# Reading a minibinder's interface with a BP74 N-terminal domain protein

The starting design is a 63-residue minibinder with an N-terminal loop and two helices joined by a linker. Its target is a BP74 N-terminal domain-containing protein from Micromonosporaceae. All structures and binding effects described here come from computation, not from laboratory measurement.

Target sequence: MRTTVRAVLAAMAITAGLAASATPAAAAPVEPREGYVATIEVLRGPPEPGEEVIPNEKFRVQLIERQDIKDAFEVLRSANFTKHINGEIVRTPSRYNPGYTWHLNPYNVAFYERSMEVCDGQPSFVTADWWNEPRFCPWHGKVVKMERVSR

Starting binder: QDIDPNRYGDLRLDRNPAAARLFDEFLAEVPPDSSEDDALAAFRRFTQRLDEELYGRRGRRAA

Predicted starting complex, target first:
């Protein structure tokens, strides 16, 4: 009984500390700082006749490695570029992925031509408590915006 | 002068120091408040410089 009460308070304090430490800086060696944020739109297949058009879901990812920035610009520039993002899920909020409780690790993300189907899906799937794959690799995730960031 | 956008899709910057240097020049040309159109234009210049570096010399050197 005595220890249980303190454990509850410690958990609340830890939660508050985690929220403070959920900034993008936790995803990088603290200094790099310059890079891009890509907006990824996960495309749906064309609707069947009579099917209602549902807006595509979007998420954002910080890109700090030069290769990832190059690949993102190639996807943004060319309809023939078929790479899609694939990254490690970090289950903390990031200012670069607003609206979600998770983000992709900018040090463990890349663009690939093929990924396993188990990580394919929508950003809302990653948020759900049934998503237990450690990676997210939306096969139809197209880069639709690139924003330079500075710290 | 238009370059196939897929021509350098498989090129790794960590395995090509000249490409990495040209890419760093591109990043320096794009300040934080650049428009996306300006960033794309700068990226297009990077691609052209890379093509000249890798293939423009090839014709002159015969390899």
């Amino acid at each position: 009984m005595r220890t249980t009460v303190r454990a509850v308070l410690a958990a609340m304090a830890i939660t508050a500390g985690l929220a403070a430490s959920a900034t993008p800086a936790a995803a990088a060696p603290v200094e790099p700082r310059e890079g891009y944020v890509a907006t990824i739109e996960v495309l749906r297949g064309p609707p069947e006749p009579g099917e209602e058009v549902i807006p595509n879901e979007k998420f954002r990812v910080q890109l700090i490695e030069r290769q990832d920035i190059k690949d993102a610009f190639e996807v943004l520039r060319s309809a023939n570029f078929t790479k899609h993002i694939n990254g490690e899920i970090v289950r903390t909020p990031s200012r670069y992925n607003p609206g979600y409780t998770w983000h992709l690790n900018p040090y463990n993300v890349a663009f690939y031509e093929r990924s396993m189907e188990v990580c394919d899906g929508q950003p809302s799937f990653v948020t759900a408590d049934w998503w237990n794959e450690p990676r997210f690799c939306p096969w139809h995730g197209k880069v639709v915006k690139m924003e330079r960031v500075s710290r | 002068q238009d370059i196939d956008p897929n021509r350098y899709g498989d090129l790794r910057l960590d395995r090509n120091p000249a490409a990495a240097r040209l890419f760093d020049e591109f990043l320096a040309e794009v300040p934080p408040d650049s428009s996306e159109d300006d960033a794309l234009a700068a990226f297009r210049r990077f691609t052209q410089r890379l093509d000249e570096e890798l293939y423009g010399r090839r014709g002159r050197r015969a390899a």

The binder's loop makes backbone hydrogen bonds to target Q67, K70 and K83. Binder F23, F26, A39, L40 and F43 cover a target helix running through I69, F73 and L76. Binder D24 forms a salt bridge with target R66, while the backbone at binder L27 and V30 bonds to target R148.

Mutations always refer to the binder. Each variant is built on and compared with the baseline, the best design so far.

## Helix 1 and the linker

Is D24G+V30P+T47Y predicted to help or harm binding? It harms it badly. In the baseline, D24 pairs with target R66, V30 bonds to target R148 and T47 grazes target R77. The variant cannot be placed reliably. Glycine removes a charge and can loosen helix 1, proline constrains the linker, and tyrosine adds bulk to helix 2, so any of them could contribute.

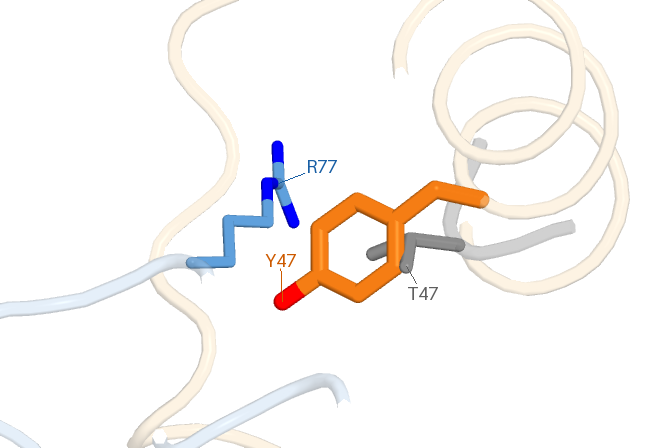
T47Y beside target R77, overlaid on the earlier pose, with the old side chain gray, the new one orange and target residues blue. Here and below, any dashes link polar atoms that lie close in one sampled model; the text counts only contacts that most of the models share.

Does P32S improve predicted recognition of the target? Yes, and it becomes the baseline. The linker proline rests against target S150, whereas serine only brushes target R148. Elsewhere, binder E36 and D37 gain salt bridges to target R77, binder L11 gains a backbone bond to target K70, and binder F43 loses touch with R77. A more flexible linker may let helix 2 resettle.

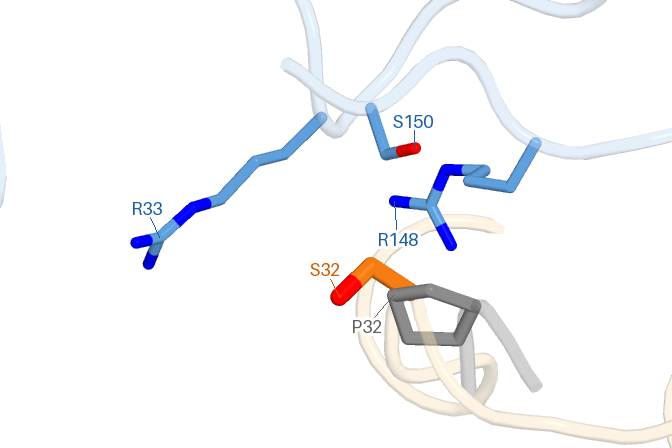
P32S with target R33, R148 and S150.

## The N-terminal loop and helix 2

Keep or toss Y8F+L11V, going by predicted binding? Toss; it is much worse. In the baseline, both loop residues bond through their backbones to target K70, and L11 also to target Q67. With tyrosine's hydroxyl gone and leucine shortened, no dependable pose emerges, and the two effects cannot be separated here.

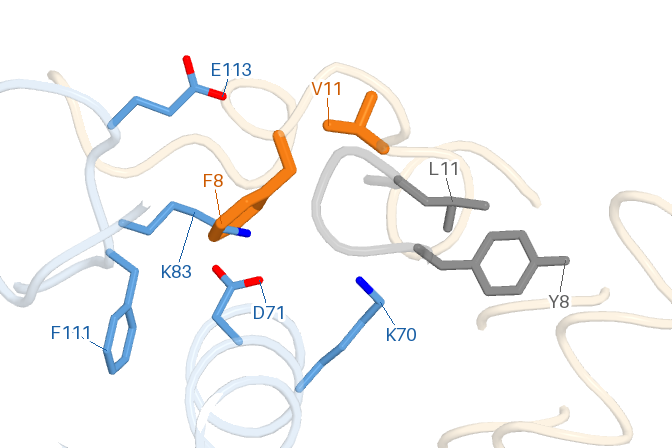
Y8F+L11V overlaid on the earlier pose, with target K70, D71, K83, F111 and E113.

Is L11V alone expected to increase affinity? No; a decrease is expected. Valine keeps the backbone bond to target K70 but loses the one to target Q67. Because valine branches right beside the backbone, it may favor a loop shape that reaches Q67 less well.

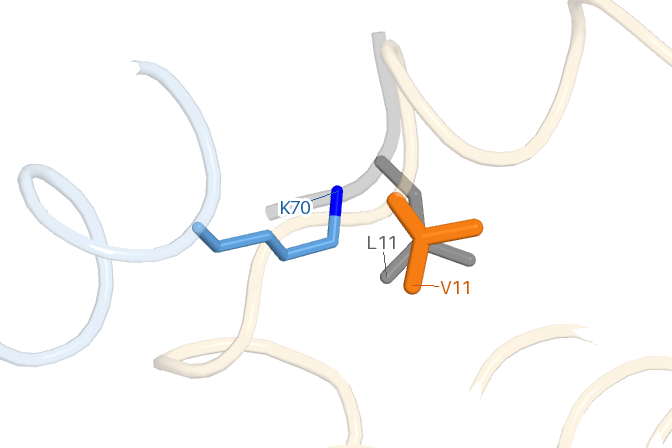
L11V with target K70.

Does G9A+F46Y look favorable or unfavorable for binding in the model? Strongly unfavorable. Baseline G9 makes a backbone bond to target K83, and F46 in helix 2 lies against target K70. The variant adds a methyl group to one and a hydroxyl to the other, and its placement becomes uncertain, leaving no contacts to show which matters.

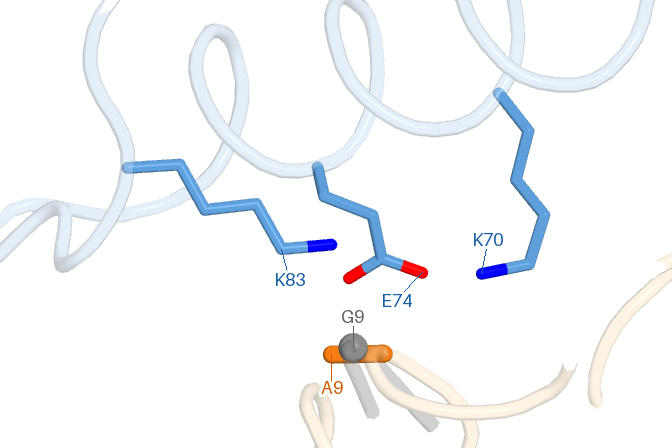
G9A with target K70, E74 and K83.

Does the model have Y8F+R44N+E52D helping or harming binding? Harming, by a wide margin. F8 keeps the backbone bond to target K70, N44 gains a hydrogen bond to target R77 where arginine had no stable contact, and position 52 stays out of the interface. Binder P5 and L40 gain packing, but the E36 and D37 salt bridges and L11's bond to K70 disappear. This mixed exchange does not clearly explain so large a drop.

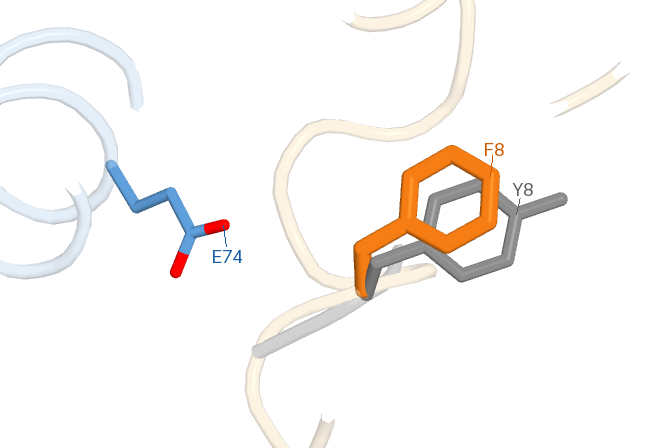
Y8F with target E74.

Does N6L+L13F+D37N confer better recognition in the prediction? No, recognition worsens sharply. Baseline N6 skims target E74, V75, N80 and T82, L13 nestles among target R66, Q67 and K70, and D37 pairs with target R77. The variant finds no convincing position. Lost polarity, crowding at 13 and the missing charge are all plausible causes.

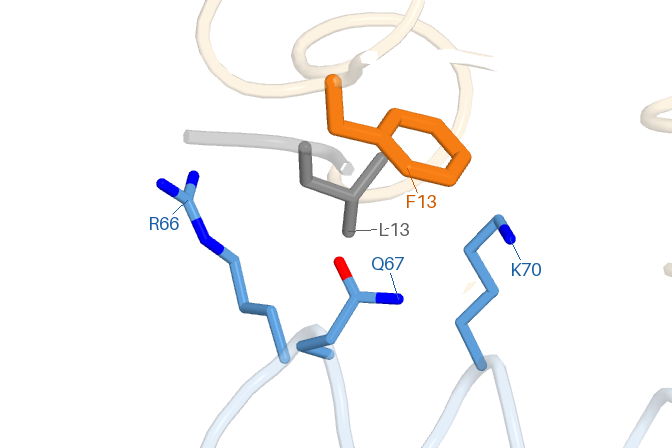
L13F overlaid on the earlier pose, with target R66, Q67 and K70.

Is G9A+A39M+R44N one to keep or toss? Keep; predicted binding improves, and this is the new baseline. A9 retains the backbone bond to target K83 and adds contact with target F81. M39 reaches beyond target F73 to Y36. N44 hydrogen-bonds to target R77, a reasonable fit for a neutral amide facing a positive charge. Binder N6 also gains a bond to the backbone of target N80, although the E36 and D37 salt bridges and L11's bond to K70 go.

G9A and R44N have each appeared in a poor variant, so their companions evidently matter, and the credit belongs to the combination.

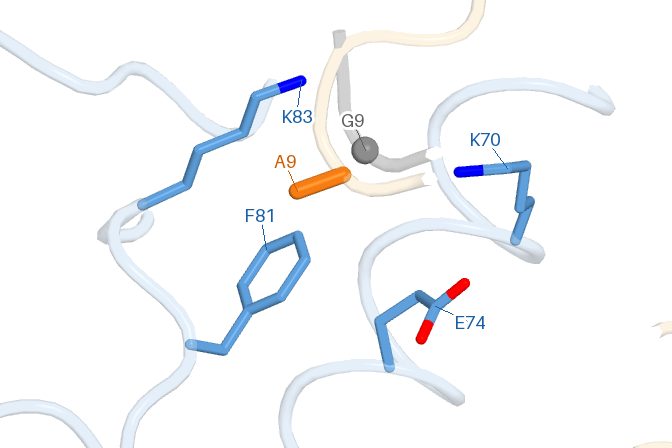
G9A with target K70, E74, F81 and K83.

## The aspartates and the surface around F43

Should D10H be expected to raise affinity? No; it is expected to lower it. Binder D10 sits near target E113, another negative charge, yet histidine makes no lasting contact in its place. The binder shifts, losing the contacts of P5 with target S78, N6 with N80 and Y8 with K70. Aspartate may help shape the loop, which could outweigh the repulsion.

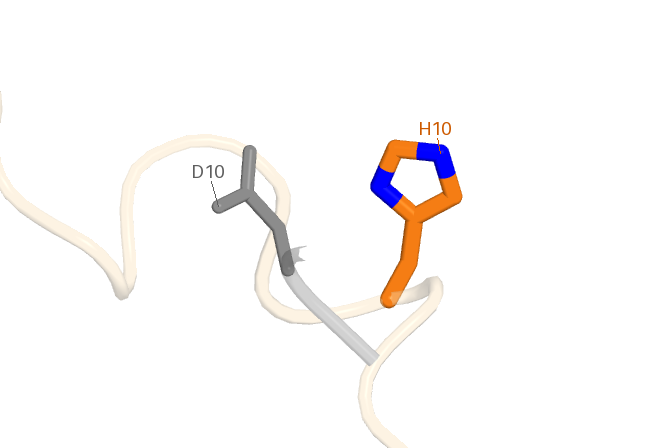
D10H, with the old binder overlaid on the new pose and no target residue near enough to draw.

Is P5K+F43V computed to be favorable or unfavorable for binding? Very unfavorable. Baseline P5 touches target S78, and the F43 ring spans target K70, F73, E74 and R77. No trustworthy pose remains. Valine is probably too small to cover that surface, but exchanging a rigid proline for a charged lysine may also unsettle the loop.

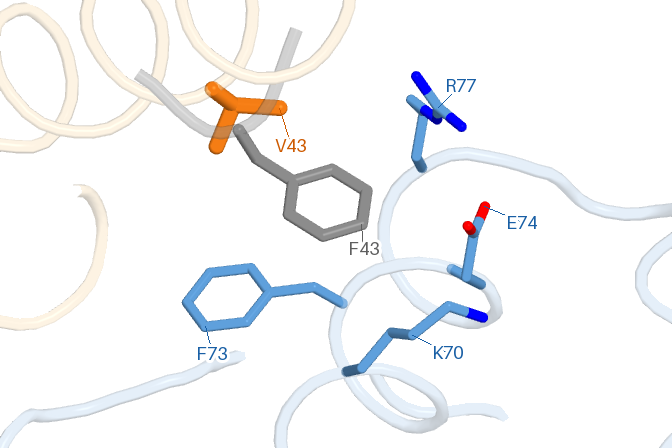
F43V overlaid on the earlier pose, with target K70, F73, E74 and R77.

Will D24L help or harm modelled binding? It does serious harm. Aspartate on helix 1 both lies against target R66 and forms a salt bridge with it. Leucine can offer packing but no charge, and the variant has no reliable placement. This single mutation suggests that the charge pair is an anchor, consistent with the earlier variant containing D24G.

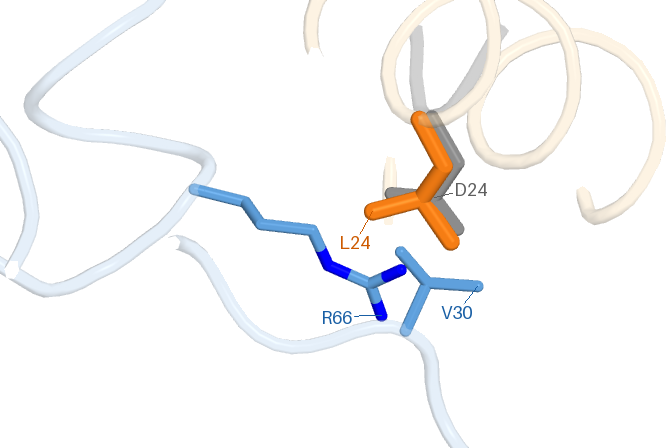
D24L overlaid on the earlier pose, with the target's V30 and R66.

Is recognition predicted to improve with L11R+F43Y? No, it becomes far worse. Y43 keeps phenylalanine's packing and adds hydrogen bonds to target E74 and the backbone of target K70. However, R11 loses leucine's backbone bond to target Q67 and only grazes it. The binder moves, gaining a salt bridge from D14 to target R66 while shedding loop contacts at P5, N6 and Y8. The new bonds apparently cannot make up for the displaced loop, whichever mutation displaces it.

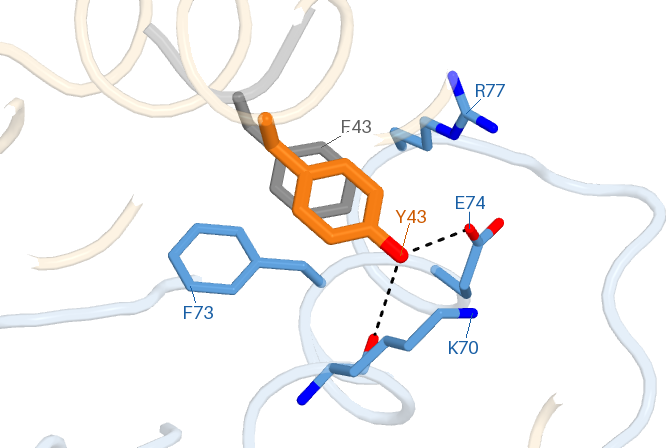
F43Y with target K70, F73, E74 and R77.

Keep or toss Y8F+V30T+F43P? Toss; predicted binding falls steeply. The baseline has backbone bonds from Y8 to target K70 and from V30 to target R148, plus the broad contact of F43, whereas the variant cannot be positioned with any certainty. Proline at 43 is a natural suspect, since it removes the ring and tends to break a helix, but it is not tested alone.

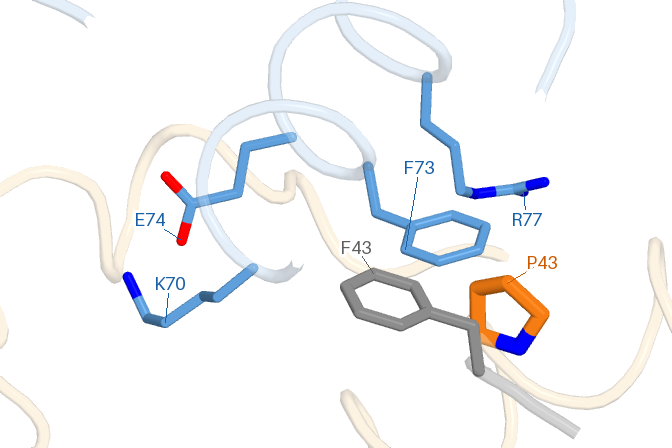
F43P overlaid on the earlier pose, with target K70, F73, E74 and R77.

## The linker, helix 2 and the loop's contacts

Is S32P+M39T expected to increase affinity? Yes, an increase is expected, and the pair enters the baseline. The restored proline settles against target R148, where serine only brushed R148 and S150. T39 keeps contact with target F73 but gives up methionine's reach to Y36. Binder P5 leaves target S78, and binder F43 leaves target K70.

These contacts do not readily explain the gain. Since P32S helped earlier, either the preference at 32 depends on its surroundings or M39T outweighs the reversal.

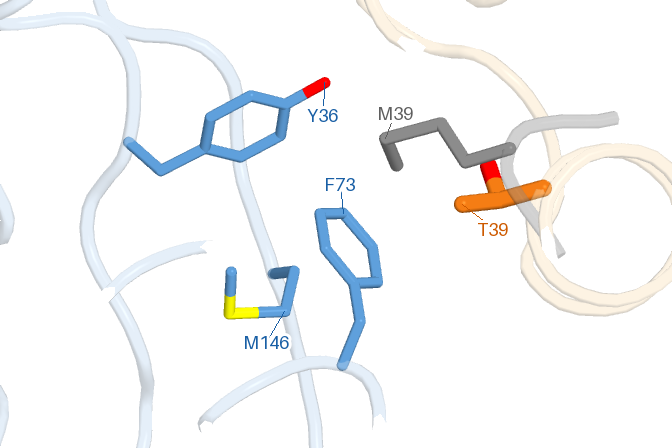
M39T with target Y36, F73 and M146.

Is Y8F by itself favorable or unfavorable for predicted binding? Unfavorable. The backbone bond to target K70 survives, but nearby binder N6 loses its hold on target F81 and T82. The tyrosine hydroxyl may help position the loop indirectly, which fits the poor showing of every variant containing Y8F.

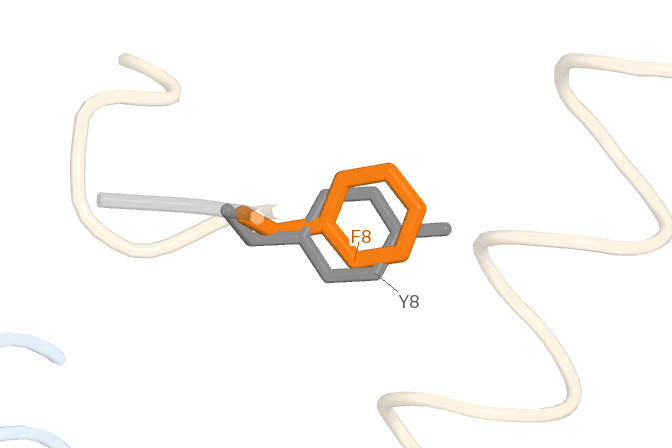
Y8F, with the old binder overlaid on the new pose and no target residue near enough to draw.

On this baseline, is D10H predicted to help or harm? It harms binding again. Histidine removes the like-charge pairing with target E113 and makes no stable contact of its own. The pose moves, binder D14 and A20 engage target R66, and binder N6 lets go of target N80, F81 and T82. The repeat supports the idea that aspartate helps organize the loop.

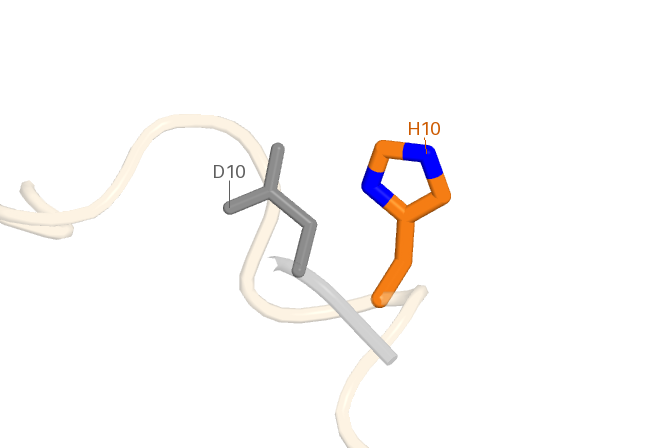
D10H, with the old binder overlaid on the new pose and no target residue within drawing range.

Does V30P alone improve modelled recognition? No, it worsens it greatly. Proline preserves the linker's backbone bond to target R148, yet binder N6, far off in the sequence, loses target N80, F81 and T82. A constrained linker might alter how the whole binder sits, though the local contact does not account for the size of the loss.

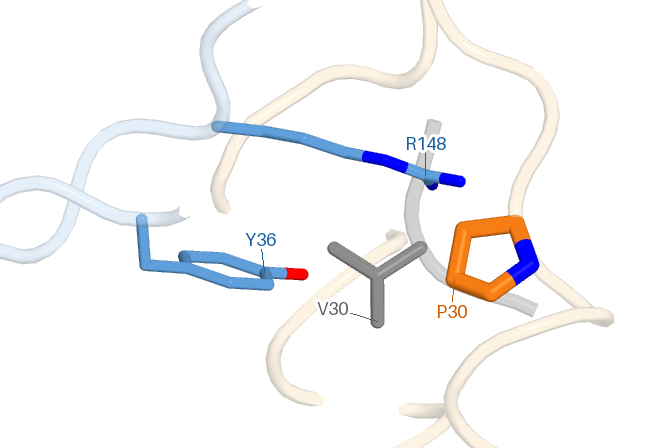
V30P with target Y36 and R148.

Keep or toss L11V+E25Q, as far as predicted binding goes? Toss; binding worsens. V11 trades leucine's backbone bond to target Q67 for one to target K70, while position 25 on helix 1 has no persistent target contact either way. Binder P5 and N6 gain contacts with target R77 and S78 respectively, but N6 loses F81 and T82. The loss of the Q67 bond echoes L11V alone, making valine the likelier cause.

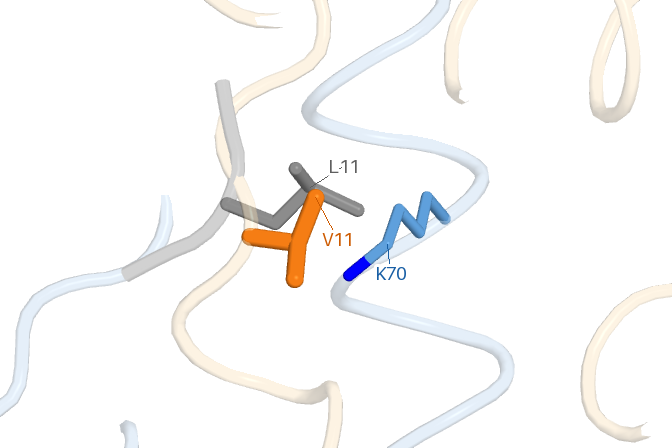
L11V beside target K70.

## The whole interface

The best design is the baseline produced by S32P+M39T. It differs from the start by G9A+A39T+R44N, is predicted to bind far better, and has a confidently modelled interface.

Final binder: QDIDPNRYADLRLDRNPAAARLFDEFLAEVPPDSSEDDTLAAFNRFTQRLDEELYGRRGRRAA

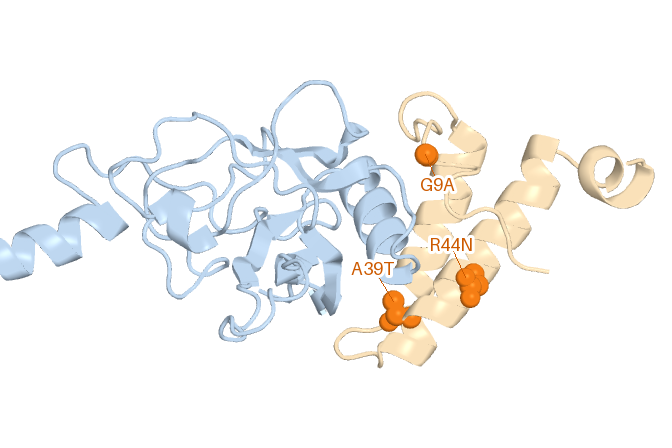
The final complex, with the target pale blue, the binder pale orange and side chains that differ from the start shown as orange spheres.

The predictions favor a binder whose loop lies closely along the target, with N6 against target N80, F81 and T82, a small A9 beside F81, and backbone bonds to Q67, K70 and K83. Single mutations support tyrosine at binder position 8, aspartate at 10 and leucine at 11, even though their side chains make no obvious favorable contact.

On the helices, the clearest preference is for an acidic residue at 24 facing target R66. Hydrophobic L13, F23, F26, L40 and F43 cover the target helix from R66 to R77, with T39 beside target F73 and neutral, polar N44 and T47 bonding to target R77. Support for these residues comes from contacts and combined mutations rather than isolated tests. The backbone at L27 and V30 holds target R148.

The predictions argue against removing the charge at 24, placing proline at 30, or making the seemingly harmless swaps Y8F, D10H and L11V. Replacing F43 also looks risky, although it is only tried alongside other mutations. Above all, they disfavor changes that gain a local contact or relieve a local repulsion while pulling the loop away from the target.